Nanobody mutations against an acyl carrier protein

An exposed phenylalanine stood on a helix at the center of the modelled binding site on the acyl carrier protein of Enhygromyxa salina. Every structure and binding change described here was computed, and none was observed in an experiment.

Target sequence: MHAHQAQTDPVALIEELTNMIAHKLDVRIDEADITPTVPLLEGGLLLDSMILFELITLIEQRYEVVFPSDGLNTENFANLTVLAGHVNGLIAAKAGQGGRG

Starting nanobody: QVQLQESGGGLVMTGGSLRLSCAVSGRIGGNQVYAWFRQAPGKEREFVSGMTWGERRKYSADSVKDRFTISRDKTKNTVYLQMNSLKPEDTAVYYCAALDIGESDNKADIRFRIYWGQGTQVTVSS

The predicted pose of the binder on its target:
């Protein structure tokens, strides 16, 4: 069982990521078009490489996590549902690591 | 593997200019985006300016877009940030960063890597 509720509710995390894309990045995308399953890249929102760069840095700063090098790929950034799952895993791993000291 | 080393920081008066350099070493392959970020004490790290390799598209934060210019010299493998009309609120550690986007036949299998320099201090005195 989890020893501490450090991980974020998946729905809340998706809402926070939606806010980042809609309001903190220089995109012209209505928040209503940013759904949990819309593709972030080709076939969907078409976020370019600079926007991806900014998004990654916002996530790492906001949640105080670091994406491992094998975790930065188009699969993990396919849509917000997938991305939030990975971010939540990073948050949970940090909490477990910090508790071990 | 990409290594980034910033230089050119220092103390400058309000209204002055500085040019930061980011020496890029290691193998340059695939698509790369270079960017400058900055972080002032007690504040969040923020994007300053970036450019895509090869296509020459440039991006700048609204707060610096008329004063800072990103550029590169391919023969020296160096990225620059020209900072003009400096203000006290520009005081920060400036970081060079690169996003390296790999190549793959399968678009769902493309990998990214982010590299960070160690930072260079810019201090703007009034």

That phenylalanine was target F53, with S49 and M50 nearby and loops carrying D48 and L72 through E75 on its flanks. Numbering runs sequentially along each chain, without an antibody scheme. Each round mutated the binder and compared it with the reference, the best design up to that point.

Round 1. A35W/R57N/I101N altered a CDR1 alanine against target F53, a CDR2 arginine salt-bridged to target D48 and a CDR3 isoleucine against target S49. Together they shifted predicted binding very unfavorably. No reliable pose emerged; tryptophan may have crowded the interface while asparagine gave up the charge pairing.

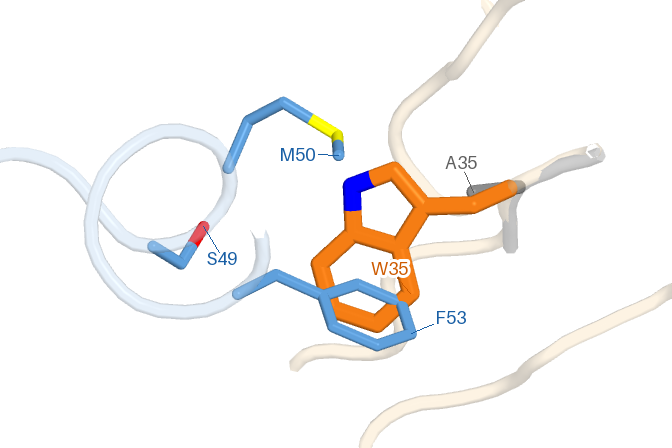
A35W overlaid on the earlier pose near target S49, M50 and F53, with the old side chain gray, the new one orange and target residues blue. Here and below, any dashes link polar atoms that lie close in one sampled model; only those that persist from model to model count as bonds in the text.

Round 2. E103I/A108G changed two CDR3 residues: E103 had no lasting target contact, while the A108 backbone hydrogen-bonded to target T74 and E75. The pair was a setback for predicted binding. Neither new residue held a contact, and binder K107 and D109 lost their backbone bonds to target T74, with K107 also leaving target E42. The loop had apparently loosened.

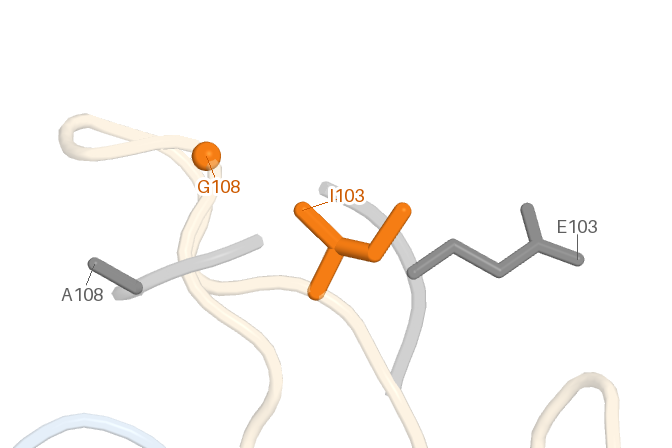
A108G/E103I with the old binder overlaid on the new pose and no target residue near enough to draw.

Round 3. V33E/D105F/A108G repeated the glycine, replaced the non-contacting CDR3 residue D105 and removed a CDR1 valine resting on target S49, M50 and F53. Per the model, binding moved sharply downward. The complex could not be placed with confidence, perhaps because glutamate put a charge against a largely nonpolar patch.

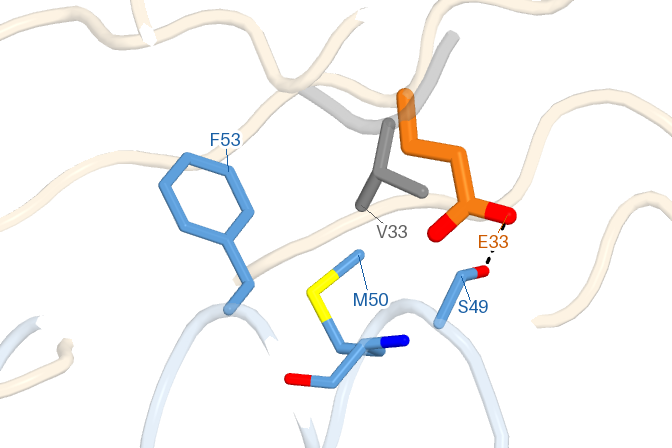
V33E beside target S49, M50 and F53.

Round 4. T52S/I101L/F112L changed T52 in CDR2, which grazed target S49, along with I101 and the CDR3 phenylalanine lying against target L52, L72, N73 and T74. The result was a large predicted regression from the reference. The pose was uncertain, and leucine may have filled the ring's space poorly.

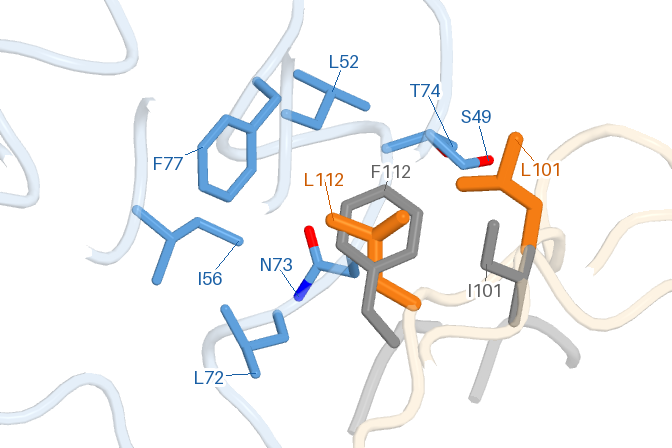
F112L/I101L among target S49, L52, L72 and F77.

Round 5. V33E/F112L paired two earlier mutations, at the valine by target M50 and the ring by target L72. Afterward, predicted affinity was much lower. No dependable pose was found. Both mutations disturbed nonpolar packing, so either could have been responsible.

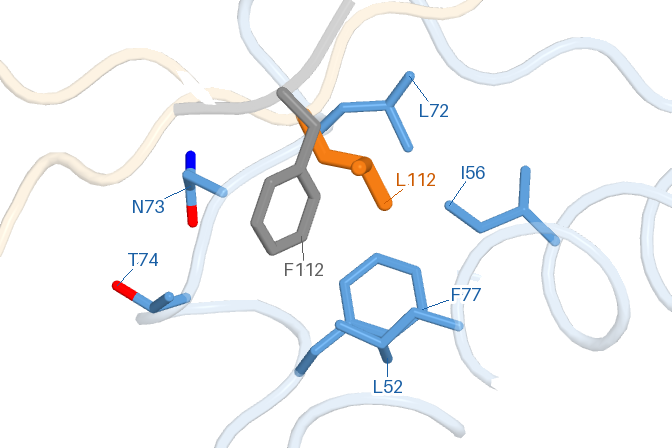
F112L overlaid on the earlier pose near target L52, I56, L72 and F77.

Round 6. K107N/I110T acted on CDR3, where K107 formed a salt bridge with target E42 and both residues hydrogen-bonded to target T74 through their backbones. This shifted modelled binding strongly for the worse. With the pose unresolved, the lost charge and the smaller, more polar residue at 110 both remained possible causes.

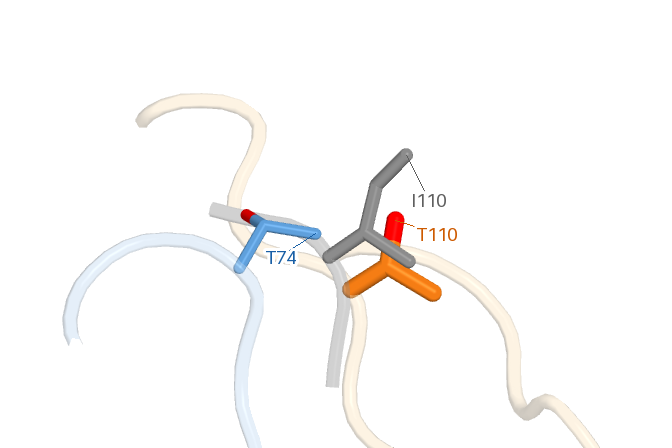
I110T next to target T74.

Round 7. G50E/R111H replaced a CDR2 glycine that brushed target M50 and a CDR3 arginine lightly touching target D70, L72 and N73. They were a major setback for predicted binding. No convincing pose resulted. Glutamate plausibly lacked room and brought its charge close to target E54.

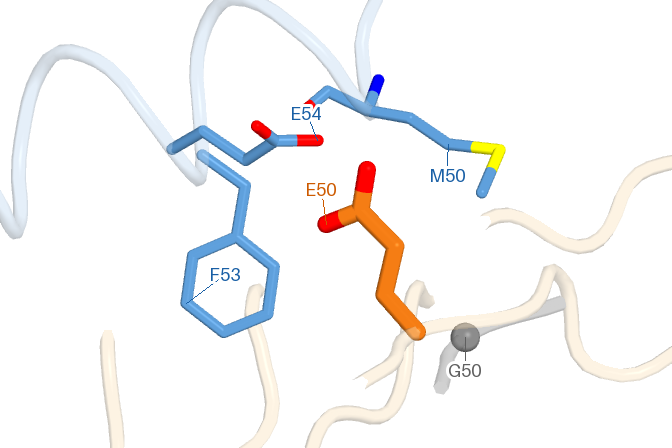
G50E near target M50, F53 and E54.

Round 8. I110T/R111M revisited the isoleucine on target T74 and the arginine beside it. In the model, binding moved downward. Binder T110 kept the hydrogen bonds and packing, and M111 settled against target D70 and N73, so the contacts did not explain the decline.

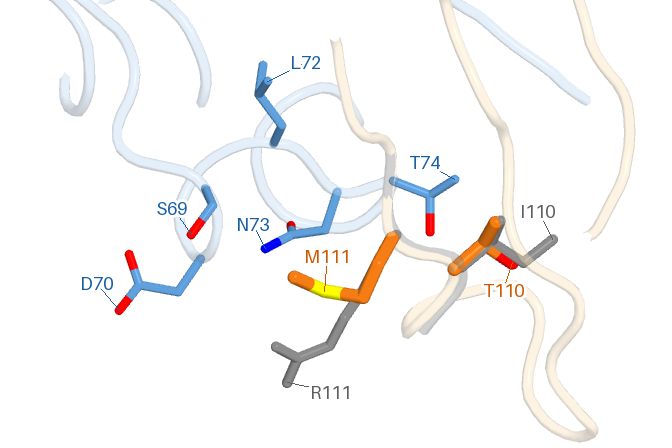
I110T/R111M along target D70, L72, N73 and T74.

Round 9. V33I/A108V/R111K enlarged the valine by target M50 and the alanine by target T74, and swapped the lightly touching arginine for lysine. The variant regressed far below the reference in predicted binding. Its pose was unreliable, suggesting that even modest added bulk might fit badly here.

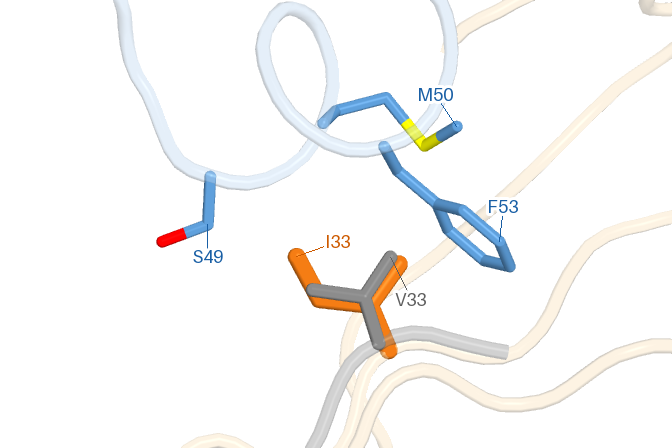
V33I facing target S49, M50 and F53.

Round 10. R57K/A108G changed the arginine paired with target D48 and the alanine bonded to target T74 and E75. Predicted affinity was higher, and this design became the reference. Binder K57 and G108 only skimmed the target, and K107 lost its bonds, but D109 now lay against target N73 and hydrogen-bonded to T74 in a new way. The loop may have reseated. Since A108G also featured in the losses of rounds 2 and 3, its effect possibly depended on the accompanying mutations.

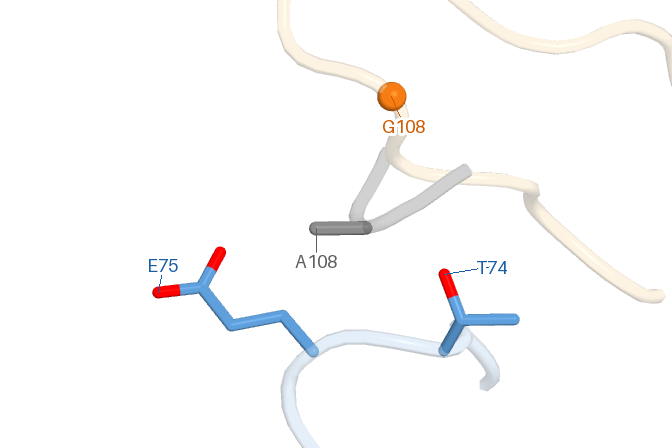
A108G beside target T74 and E75.

Round 11. G50R/M51L/I101L altered two CDR2 residues that grazed target M50 and an isoleucine now only just reaching target S49. Predicted binding shifted very unfavorably. No firm pose emerged. Both charges had now fared badly at binder position 50, hinting at a shortage of space.

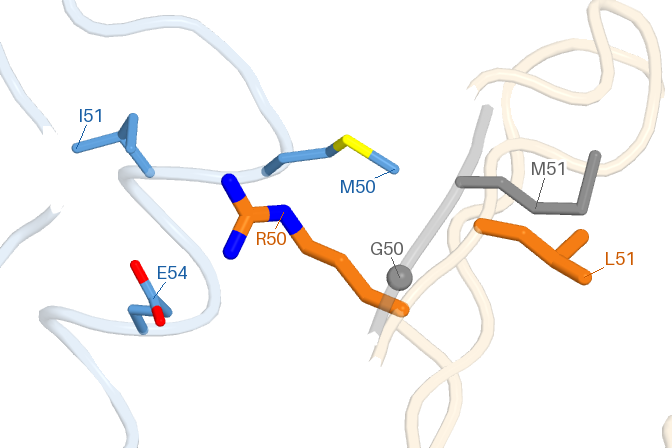
G50R/M51L near target M50, I51 and E54.

Round 12. G50S/Y59D/L99I changed that glycine, a CDR2 tyrosine that hydrogen-bonded to target D48 and covered M50, and a CDR3 leucine on target F53. The combination was a severe setback in the prediction. The pose was undetermined, but aspartate would probably have repelled target D48 while giving up the ring's packing.

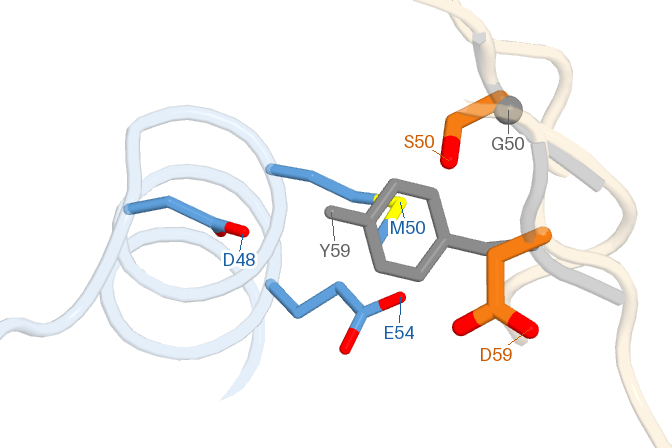
Y59D/G50S near target D48, M50 and E54.

Round 13. V33P/L99I/F112L reshaped the valine and leucine on target F53 and the phenylalanine by target L72, which now also reached F77. Per the model, binding fell steeply. No trustworthy pose remained. All the replacements were nonpolar, so shape probably mattered as well as hydrophobicity.

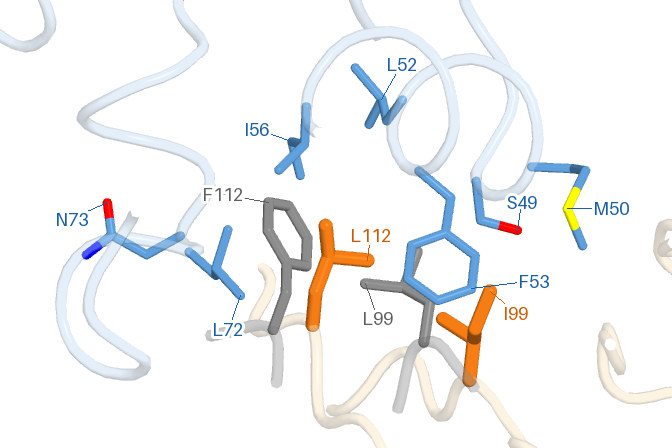
F112L/L99I around target L52, F53, I56 and L72.

Round 14. V33E/F112L/R113D took the pair from round 5 and reversed the charge of a CDR3 arginine at the fringe of target S69. It was a large computed regression, again without a credible pose. Because the pair had already fared so poorly, little could be learned about R113D.

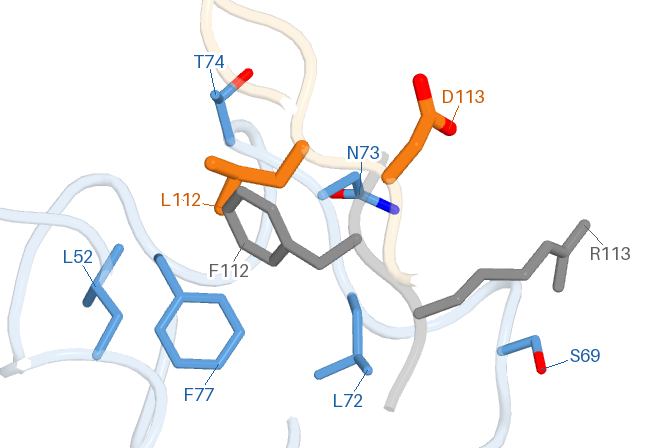
F112L/R113D near target L52, S69, L72 and F77.

Round 15. K57S/Y59F/R111Y altered the lysine near target D48, the tyrosine bonded to it and the arginine skimming target S69 and its neighbors. Predicted affinity was much lower. Binder S57 grazed target M50, F59 lay against target D26 and M50, and Y111 met target D70 and N73, while binder A35 lost touch with M50. The new packing apparently could not make up for leaving target D48 without a charged or hydrogen-bonding partner.

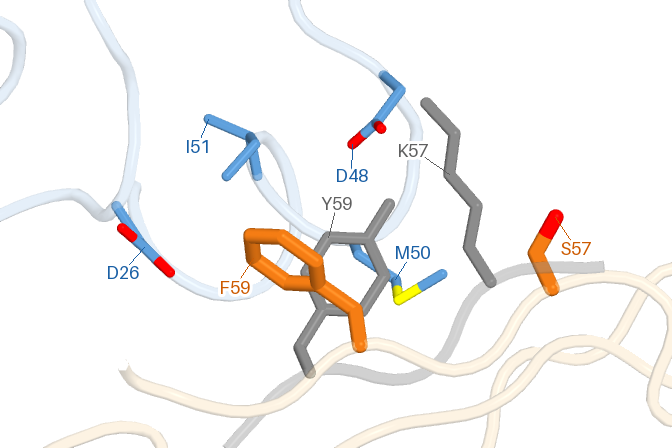
Y59F/K57S near target D26, D48 and M50.

Round 16. R56G/D109T/I114A changed a non-contacting CDR2 arginine, an aspartate bonded to target T74 but close to the like charge of E75, and a CDR3 isoleucine on target F53, I56 and L72. They shifted predicted binding favorably, giving a new reference. Binder T109 rested on target N73 and E75 and hydrogen-bonded to E75, while G56 stayed out of contact. Binder A114 kept only target F53, which gained binder W116 and lost V33, and binder I101 regained target S49. Relief of charge repulsion was a plausible cause, though no mutation was tested alone.

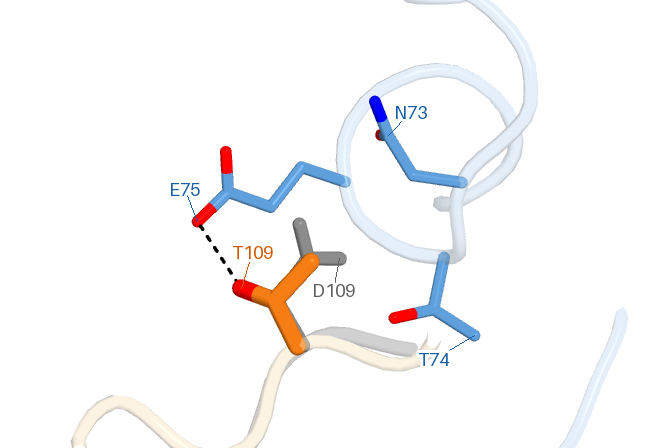
D109T against target N73, T74 and E75.

Round 17. Y59F/L99V removed the hydroxyl bonded to target D48 and shortened the leucine on target F53. This was a large setback for predicted binding, and the pose became doubtful. As in round 15, the missing hydroxyl was a suspect, though valine may also have fallen short of F53.

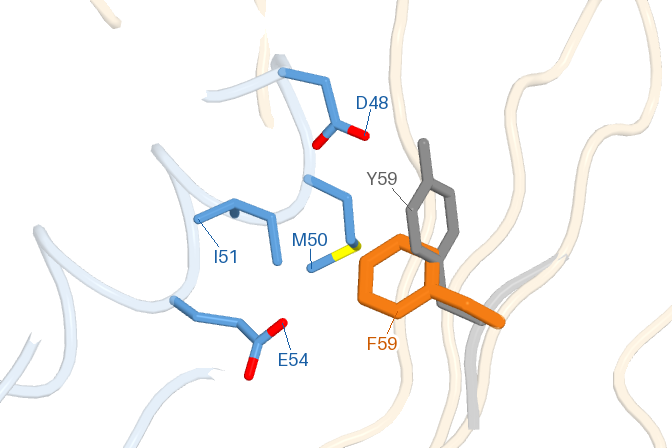
Y59F overlaid on the earlier pose near target D48, M50 and E54.

Round 18. L99F/I101L/D105F changed the leucine on target F53, the isoleucine on target S49 and the non-contacting aspartate. Modelled binding moved far downward. No secure pose was obtained. Smaller, differently branched and larger residues at 99 had all accompanied losses, consistent with a close fit for leucine.

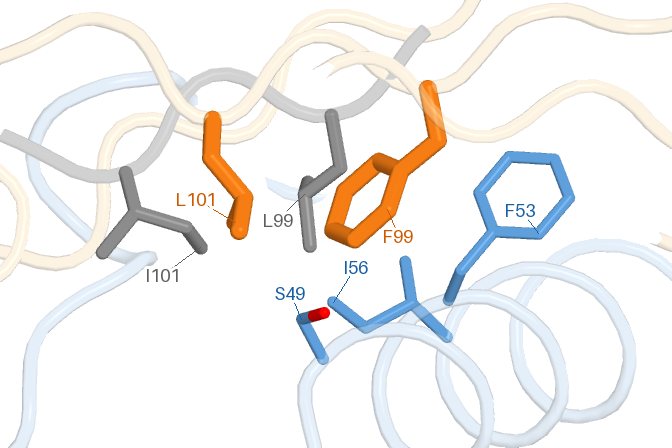
L99F/I101L near target S49, F53 and I56.

Round 19. Y34F/T109I altered a CDR1 tyrosine that brushed target M50 and the threonine bonded to target E75. Predicted binding was about level with the reference, which was retained. Binder F34 made no lasting contact, and I109 kept the packing on target N73 and E75 without the hydrogen bond. An uncharged side chain there may have mattered more than the bond.

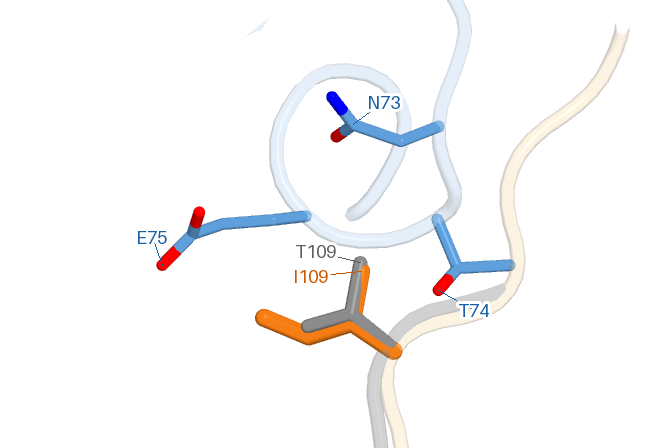
T109I beside target N73, T74 and E75.

The best design came from round 16 and carried R56G/R57K/A108G/D109T/I114A. Its predicted binding was far better than the starting design's, with a confidently modelled interface in which binder K57 formed a salt bridge with target D48.

Final nanobody: QVQLQESGGGLVMTGGSLRLSCAVSGRIGGNQVYAWFRQAPGKEREFVSGMTWGEGKKYSADSVKDRFTISRDKTKNTVYLQMNSLKPEDTAVYYCAALDIGESDNKGTIRFRAYWGQGTQVTVSS

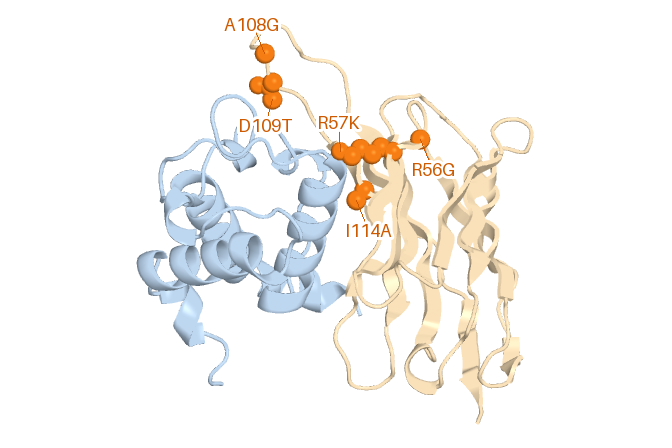
The final complex, with the target pale blue, the binder pale orange and side chains that differ from the start as orange spheres.

The predictions favored a closely fitted nonpolar surface, although the combined mutations leave each position's share uncertain. Binder F37, A97, L99, A114 and W116 surrounded target F53, while V33, A35 and F47 covered target M50 and I101 met target S49. Target D48 was best served by a positive residue at binder 57 and tyrosine at 59. The target loop from L72 to E75 suited phenylalanine at binder 112, backbone hydrogen bonds from 110 and 112, and an uncharged residue at 109. The predictions argued against charge or extra bulk at binder 33, large residues at 35 or 50, replacing L99, I101 or F112, and acidic side chains facing target D48 or E75.